# An antibody Fv against PqqD: recognition around a helical tyrosine

A tyrosine, flanked by leucines and glutamates, marks the helical side of a binding site on coenzyme PQQ synthesis protein D (PqqD) from Clostridium. A β-strand and nearby loops complete the site.

The target, possibly one domain of the protein: MEFQNQQLVKWECNNWYIREDKLIQICTQDGGSVILNPVFSNIWVNINYEITLEELWNKVKDSVTWNQFENTIEELKLYNLIYIIDVEDEFNLIFG

The starting antibody Fv: VH: QVQLVQSGAELKKPGSSVKVSCKASGYLSKYSAINWVKQAPGQGLEWIGRISYNSGMLHYNQDFKDKATLTVDKSTNTAYMELSSLRSEDTAVYYCARSEKTTLVDWGQGTLVTVSS VL: DIQMTQSPSTLSASVGDRVTITCKASENVNNRLSWYQQKPGKAPKLLIYGASSLHTGVPSRFSGSGSGTDFTLTISSLQPDDFATYYCGQDGGSPETFGQGTKVEVK

Modelled complex:
């Protein structure tokens, strides 16, 4: 995975909470229950609805490695917990 | 290509718990997860949940979130499912299955858990 | 939950017959549909994934077709090894769900 200056990361699922063990639990719209590990939980909360990939990396780079960050983004995408959209593409969808 | 070997059959009393193991041999990609599936006697298949092998990310069927606890021990390549507060309706064969990007590819041989009064 | 409904529940057939099993999803599964074979006392075995892709090592007499909500497993010429129960399963939504099964038995 490489950065594009125009990429936004967005939460696909907004129904989540912090567990007693400090991990993030997500309640998906299709009735699933997802529990993130500590690294994923840290990255997840820093999305805060939406953020550019570059800004997200800058927020977490002191606490996670690049491999951890890349793997987190890839796995969250795989399970439809986040999605990534080009800022230009999002603009075209709204105003195109 | 990945072989999954599960622990042996269990006979348990109501109210107790059981922990089933699933040892993987072969290469597990970063997209591999260990899934658990219930098959009650004479019944079909019911997905319990999965745990991502590399990340430990958990995904539970809502119907099982208070029944099953999934873990993985990467040092032994072994996944575990613990069933709590056992009842007679928990009597079933439990399978582990390795997914690759959510497709269930390799299956363990199954573990019969019998809960008798 | 996405409900998966198989037809028929039981099917009697002879060696050499063309066998067709259908699976209907309660909503679109984006072709995330697999077919499994299960023999008594054995684990399920993957046959078809992505609605139509044949899993490695599966005989070519097995084929899958369909899209959207309607899917079909076909065995072009039934062999003695093919008497078993067949399940469809979807992983397009969560939780993953399975059809109730179709038993293919000797006529």
């Amino acid at each position: 995975m490489e950065f594009q200056n125009q990429q936004l990361v967005k939460w696909e699922c907004n129904n989540w909470y912090i567990r007693e063990d400090k991990l993030i639990q997500i309640c998906t719209q299709d009735g699933g229950s997802v529990i993130l590990n500590p690294v994923f939980s840290n990255i997840w909360v820093n999305i805060n609805y939406e953020i550019t990939l570059e800004e997200l990396w800058n927020k977490v780079k002191d606490s996670v490695t690049w491999n951890q960050f890349e793997n987190t983004i890839e796995e969250l995408k795989l399970y439809n917990l986040i999605y990534i959209i080009d800022v230009e593409d999002e603009f075209n969808l709204i105003f195109g | 290509q990945v072989q999954l070997v599960q622990s042996g059959a269990e006979l348990k009393k109501p109210g107790s718990s059981v922990k089933v193991s699933c040892k993987a041999s072969g290469y597990l990609s970063k997209y591999s997860a260990i899934n658990w599936v219930k098959q009650a006697p004479g019944q079909g298949l019911e997905w319990i949940g999965r745990i991502s092998y590399n990340s430990g990310m958990l995904h539970y069927n809502q119907d099982f979130k208070d029944k099953a606890t999934l873990t993985v021990d990467k040092s032994t390549n072994t996944a575990y499912m613990e069933l709590s507060s056992l009842r007679s309706e928990d009597t079933a064969v439990y399978y582990c299955a390795r997914s690759e990007k959510t497709t269930l590819v390799d299956w363990g041989q199954g573990t019969l858990v019998t809960v008798s009064s | 939950d996405i409900q998966m409904t198989q037809s028929p529940s039981t099917l009697s057939a002879s060696v050499g017959d063309r066998v067709t099993i259908t699976c209907k999803a309660s909503e679109n599964v984006n072709n995330r549909l697999s077919w499994y074979q299960q023999k008594p006392g054995k684990a399920p075995k993957l046959l078809i994934y992505g609605a139509s892709s044949l899993h490695t090592g599966v005989p070519s007499r097995f084929s899958g077709s369909g899209s959207g909500t309607d899917f079909t497993l076909t065995i072009s010429s039934l062999q003695p090894d093919d008497f078993a129960t067949y399940y469809c399963g979807q992983d397009g939504g969560s939780p993953e769900t399975f059809g109730q099964g179709t038993k293919v038995e000797v006529k």

Antibody residues carry H: or L: for the heavy or light chain and are numbered sequentially along each chain. Unprefixed residues belong to the target. All structures and effects described here come from computation, not experiment.

Initially, Tyr79 lies against H:Arg50, H:Met57 and H:Thr102. H:Ser52 and H:Ser55 hydrogen-bond to Glu75, H:Lys30 forms a salt bridge with Glu74, and the main chains of H:Leu58 and H:Tyr60 pair with the target strand. Each mutant is made from the running best and compared with it.

## 1. H:Ser52Gln

H:Ser52Gln scores far below the starting design. The serine, in CDR-H2, hydrogen-bonds to Glu75, whereas the mutant cannot be placed reliably on the target. Glutamine can also donate hydrogen bonds, but it is probably too long for this space.

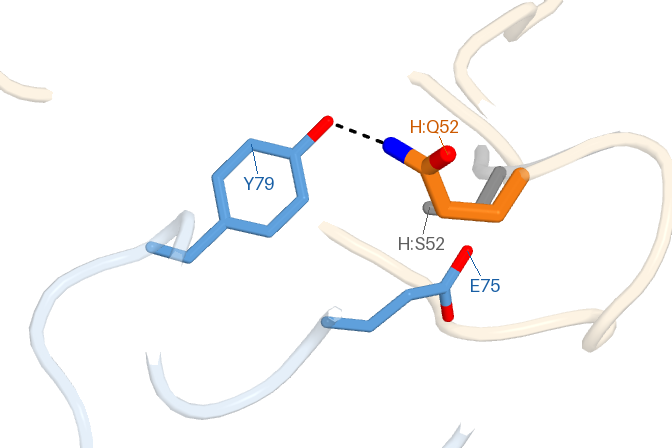
H:Ser52Gln near Glu75 and Tyr79, with the old side chain gray, the new one orange and target residues blue. Here and below, any dashes link polar atoms that lie close in one sampled model; the text follows the consensus of the predictions, so the two can differ.

## 2. H:Ser55Tyr

H:Ser55Tyr is expected to reduce affinity sharply. The serine rests against Phe40 and hydrogen-bonds to Glu75, while its backbone bonds to Asn37. With tyrosine, no dependable binding mode emerges, suggesting that a hydroxyl on a bulky ring cannot replace one held close to the main chain.

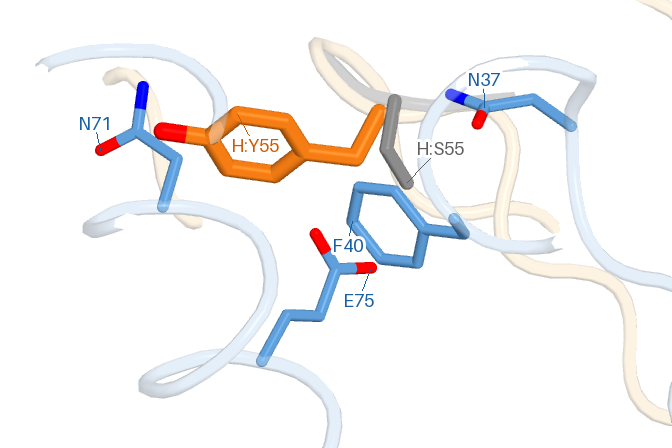
H:Ser55Tyr laid onto the earlier pose, with Asn37, Phe40, Asn71 and Glu75.

## 3. H:Tyr31Gly

With H:Tyr31Gly, the design scores far below the running best, and its placement becomes uncertain. This CDR-H1 tyrosine only grazes Glu74 and Leu78, so its contacts do not explain the loss. The ring may help to shape the loop.

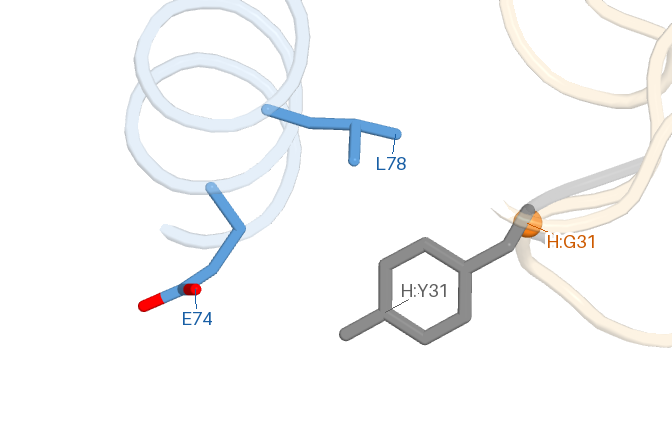
H:Tyr31Gly with Glu74 and Leu78.

## 4. H:Tyr31Arg and H:Ser52His

Combining H:Tyr31Arg with H:Ser52His is expected to reduce affinity greatly. Arginine might complement Glu74, but the model settles on no clear complex. The pair removes the tyrosine ring and replaces the small Glu75 partner with a larger residue, and either change could be responsible.

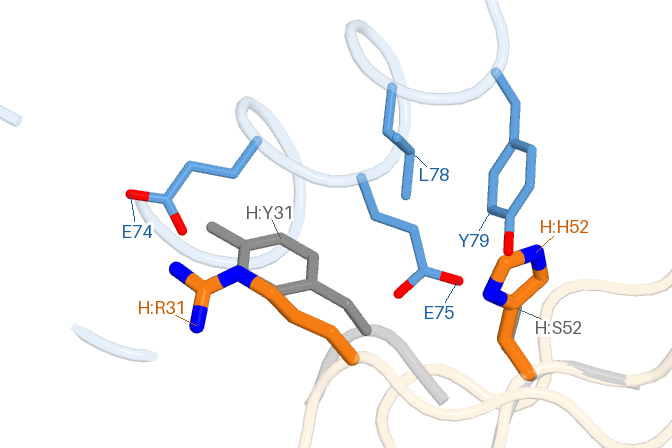
H:Tyr31Arg and H:Ser52His laid onto the earlier pose, with Glu74, Glu75, Leu78 and Tyr79.

## 5. H:Ala33Met and H:Asn54Thr

The mutant carrying H:Ala33Met and H:Asn54Thr scores far below the running best, with no reliable orientation. The original residues make only marginal contact, the alanine with Tyr79 and the asparagine with Asn71. Methionine could crowd Tyr79, or threonine could distort CDR-H2, but the effects cannot be separated.

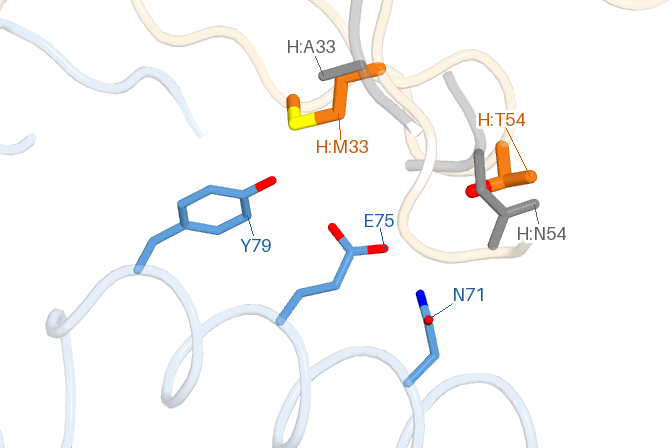
H:Ala33Met and H:Asn54Thr with Asn71, Glu75 and Tyr79.

## 6. H:Lys101Glu

A large reduction in affinity is expected from H:Lys101Glu. The CDR-H3 lysine lies against Leu78, while the mutant's position is unresolved. Glutamate offers less hydrocarbon for packing and brings negative charge toward a helix already bearing Glu74 and Glu75, both plausible penalties.

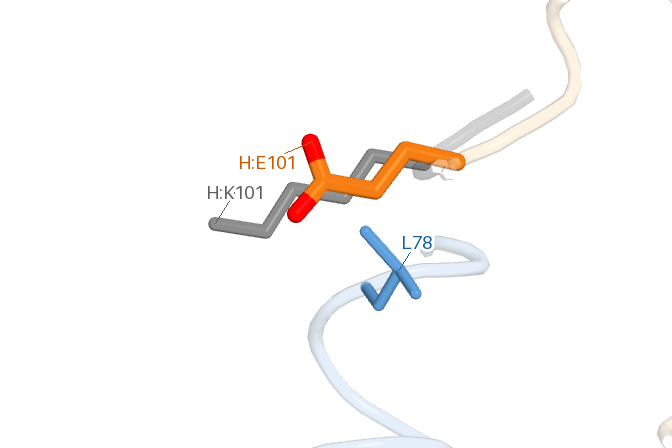
H:Lys101Glu beside Leu78.

## 7. H:Ser55Tyr and H:Met57Gln

Together, H:Ser55Tyr and H:Met57Gln score far below the running best and yield no trustworthy complex. The methionine nestles among Val34, Leu36, Phe40, Glu75, Tyr79 and Leu81, a mostly nonpolar pocket that should suit an amide poorly. However, H:Ser55Tyr alone scores poorly too, so the cost of glutamine is unknown.

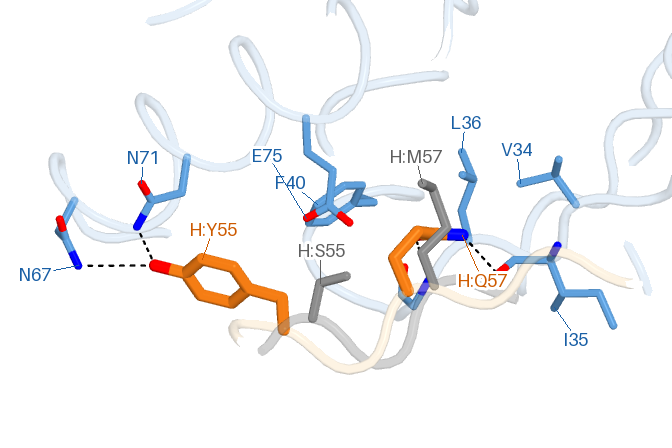
H:Ser55Tyr and H:Met57Gln amid target residues including Val34, Leu36, Asn37, Phe40 and Glu75.

## 8. H:Leu58Gly

H:Leu58Gly scores below the running best. The leucine pairs with Ile35 through a main-chain hydrogen bond and also leans on that residue. Glycine could make the same bond, yet the mutant docks ambiguously, perhaps because a more flexible backbone holds the strand shape less well.

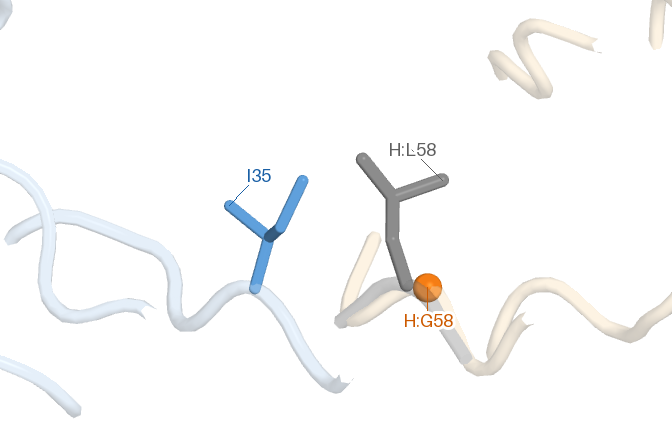
H:Leu58Gly beside Ile35.

## 9. L:Ser94Gly

L:Ser94Gly scores about level with the running best and is not kept. Both serine and glycine at this CDR-L3 position hydrogen-bond to Asp30 through the backbone, so the hydroxyl appears dispensable.

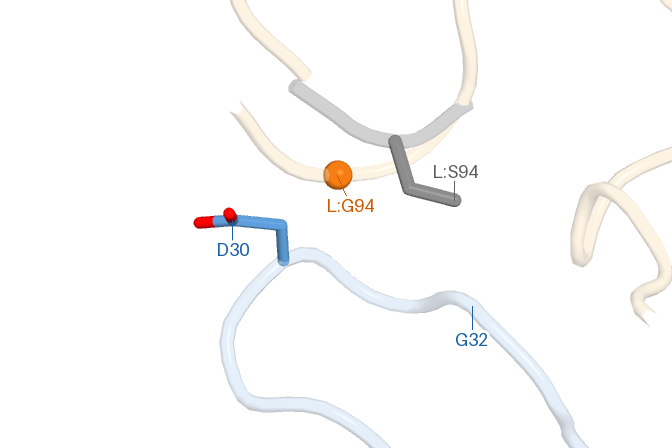
L:Ser94Gly with Asp30 and Gly32.

## 10. L:Gly92Asp

L:Gly92Asp is expected to enhance affinity greatly, and the mutant becomes the running best. The glycine has no persistent target contact, but the aspartate's backbone hydrogen-bonds to Asn80. Further along CDR-L3, L:Pro95 now rests against Gly31. Because the new bond uses the main chain, the benefit may come from a better-defined loop shape more than from the charge.

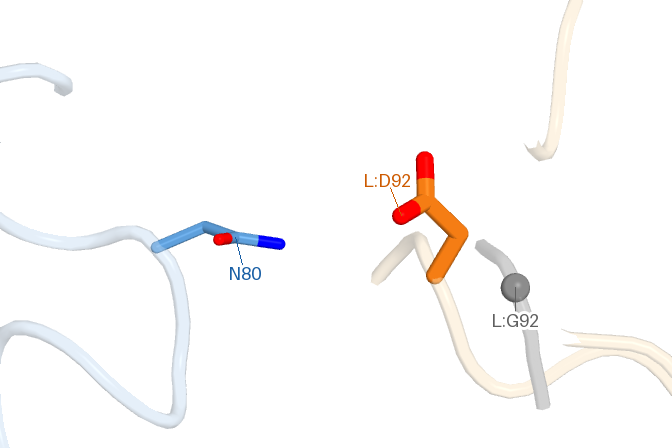
L:Gly92Asp beside Asn80.

## 11. H:Gly56Thr

Adding H:Gly56Thr gives a mutant that scores above the running best and replaces it. Where glycine makes no lasting contact, threonine pairs its backbone with that of Asn37, lies against Phe40 and hydrogen-bonds to Glu75. Its methyl and hydroxyl groups seem well matched to adjacent aromatic and acidic partners.

The neighbors adjust: H:Met57 now also reaches Leu76, H:Ser52 loses its bond to Glu75, and H:Ser55 gives up Asn37 and Phe40. Threonine thus takes over roles previously shared between the serines.

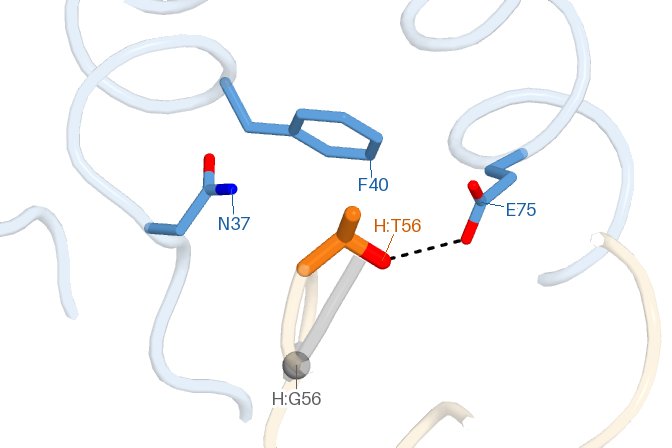
H:Gly56Thr with Asn37, Phe40 and Glu75.

## 12. H:Leu58Val

Little change in affinity is expected from H:Leu58Val, and leucine stays. Valine preserves the main-chain bond to Ile35 but loses the packing against it. Taken with the glycine mutant, this suggests that supporting the strand conformation matters more here than side-chain contact.

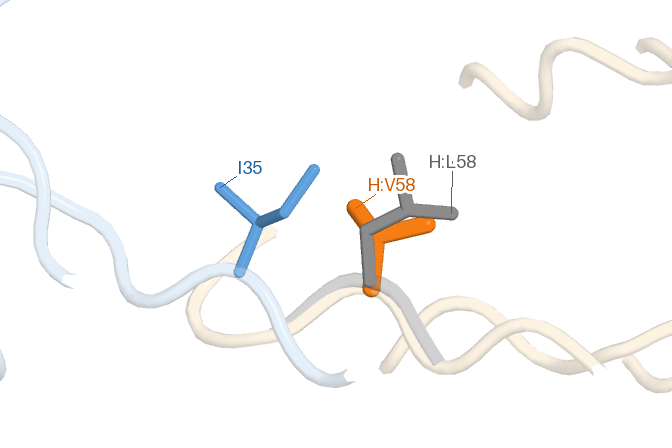
H:Leu58Val beside Ile35.

## 13. H:Met57His and L:Asp92Ser

The pair H:Met57His and L:Asp92Ser scores far below the running best, leaving the binding mode undefined. A rigid, polar imidazole probably fits the nonpolar pocket less well than flexible methionine. Serine also removes the aspartate side chain, which in the running best adds its own hydrogen bond to Asn80. This mutant alone cannot apportion the loss.

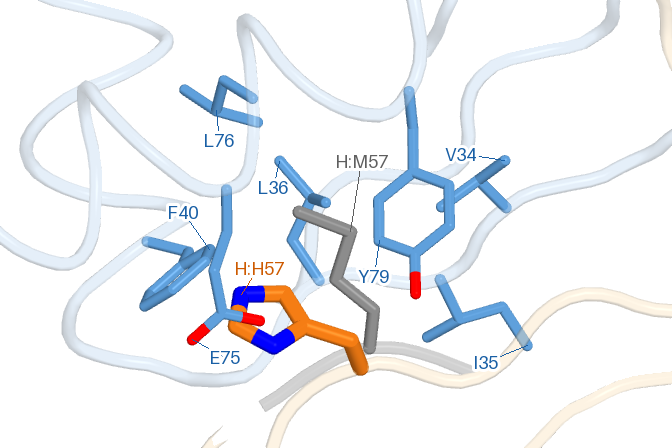
H:Met57His laid onto the earlier pose, with Val34, Ile35, Leu36, Phe40, Glu75, Leu76 and Tyr79.

## 14. H:Thr56Asn and L:Arg32Asp

H:Thr56Asn with L:Arg32Asp is expected to reduce affinity steeply. Asparagine merely brushes Ile35, abandoning the threonine's contacts with Asn37, Phe40 and Glu75. In CDR-L1, aspartate cannot donate the hydrogen bond that arginine makes to the Leu78 backbone.

H:Ser52 and H:Ser55 recover their respective bonds to Glu75 and Asn37, and H:Tyr31 settles against Leu78. However, H:Met57 loses Leu76, H:Thr102 loses Leu78, and L:Asp92 loses its backbone bond to Asn80. Both substitutions may contribute.

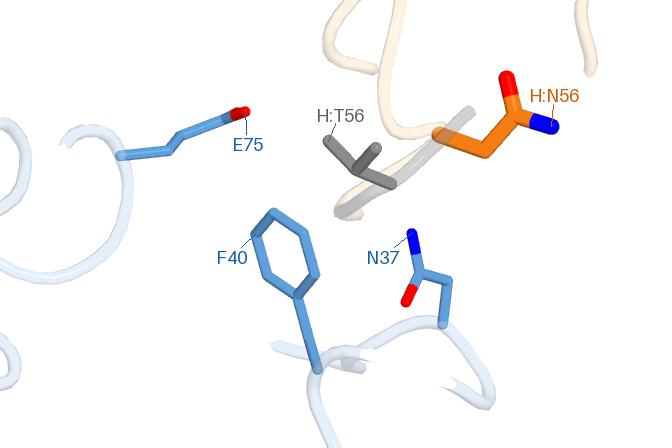
H:Thr56Asn with Asn37, Phe40 and Glu75.

## 15. H:Arg50Pro

H:Arg50Pro scores far below the running best, and no convincing complex is found. Arginine lays its long side chain against Tyr79. Proline lacks that reach and, having no backbone NH, may also disturb the strand leading into CDR-H2.

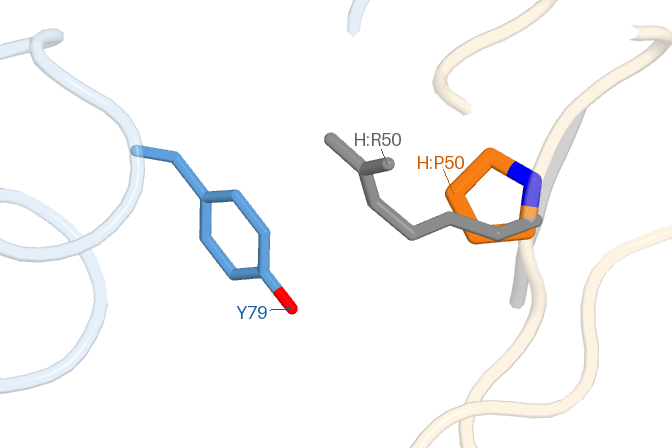
H:Arg50Pro laid onto the earlier pose, beside Tyr79.

## 16. H:Ser52Thr and H:Leu58Ile

The combination of H:Ser52Thr and H:Leu58Ile is expected to enhance affinity and becomes the running best. The serine by now only skims Glu75, whereas threonine packs against Tyr79, adding a methyl group without the length of glutamine. Isoleucine keeps the main-chain bond to Ile35 but, like valine, gives up the packing. The Tyr79 contact is a plausible source of the gain, although neither substitution is tested alone.

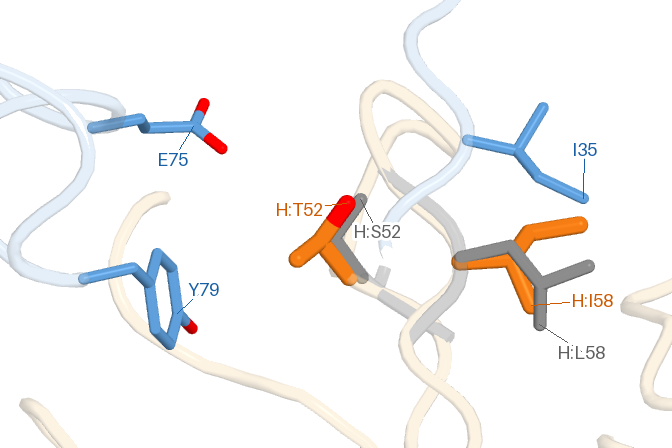
H:Ser52Thr and H:Leu58Ile with Ile35, Glu75 and Tyr79.

## 17. L:Glu27Val and L:Asp92Ser

With L:Glu27Val and L:Asp92Ser, the mutant scores about the same as the running best and is not adopted. Valine removes a negative charge near Asp30 and makes no stable contact. Serine retains the backbone bond to Asn80, but the side-chain bond disappears, as does the bond from L:Arg32 to Leu78.

Relief of repulsion may offset these losses, or all may be minor. Serine's acceptability here points to histidine as the likelier problem in mutant 13.

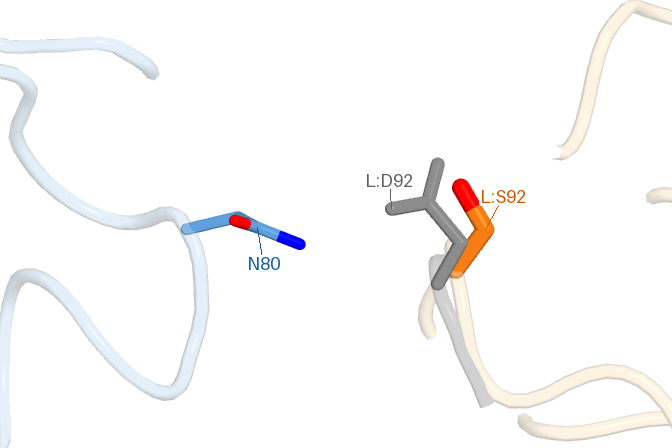
L:Asp92Ser beside Asn80.

## 18. H:Arg50Pro

H:Arg50Pro, now made alongside H:Thr52 and H:Ile58, again scores far below the running best. The arginine's contact with Tyr79 is removed and the complex is poorly defined. A threonine against the same ring evidently does not compensate.

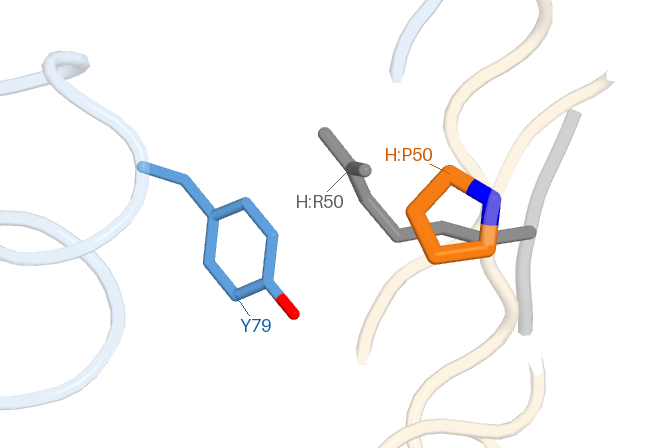
H:Arg50Pro beside Tyr79.

## The resulting design

The best design overall is mutant 16, which carries H:Ser52Thr, H:Gly56Thr, H:Leu58Ile and L:Gly92Asp. It scores far above the starting design, and its interface is modelled with confidence.

Its sequences: VH: QVQLVQSGAELKKPGSSVKVSCKASGYLSKYSAINWVKQAPGQGLEWIGRITYNSTMIHYNQDFKDKATLTVDKSTNTAYMELSSLRSEDTAVYYCARSEKTTLVDWGQGTLVTVSS VL: DIQMTQSPSTLSASVGDRVTITCKASENVNNRLSWYQQKPGKAPKLLIYGASSLHTGVPSRFSGSGSGTDFTLTISSLQPDDFATYYCGQDDGSPETFGQGTKVEVK

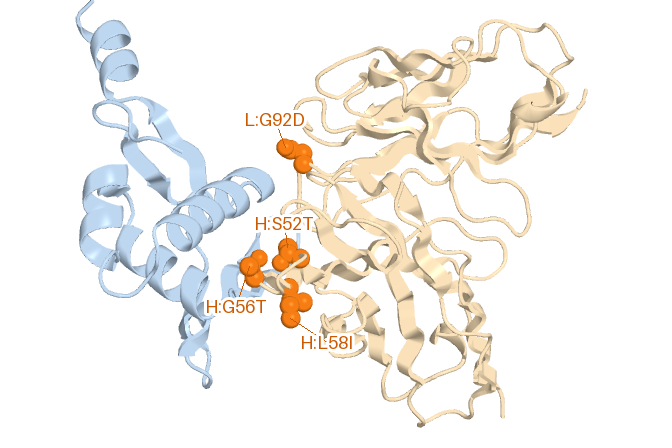
The final complex, with the target pale blue, the binder pale orange and side chains that differ from the start as orange spheres.

## What the target asks of a binder

The predictions favor an interface centered on CDR-H2. H:Met57 supplies a flexible, nonpolar side chain to the pocket between strand and helices, while H:Arg50, H:Thr52, H:His59 and H:Thr102 surround Tyr79. Threonine suits H:56, where it meets both Phe40 and Glu75. Main-chain bonds from H:Thr56, H:Ile58, H:Tyr60 and H:Gln62 follow the target from Asn37 to Gly31, and leucine, valine or isoleucine can serve at H:58.

Along the acidic helix, the favored design retains H:Lys30 and H:Tyr31 at Glu74, and H:Lys101 and L:Arg32 at Leu78. At L:92, aspartate is preferred to glycine and presents a backbone bond to Asn80, which serine can also provide.

The predictions argue against bulky residues at H:52 and H:55, proline at H:50, glutamate at H:101, and glycine at H:31 or H:58. Polar replacements for H:Met57 and the pairing of H:Asn56 with L:Asp32 also look unfavorable, although that evidence comes only from double mutants.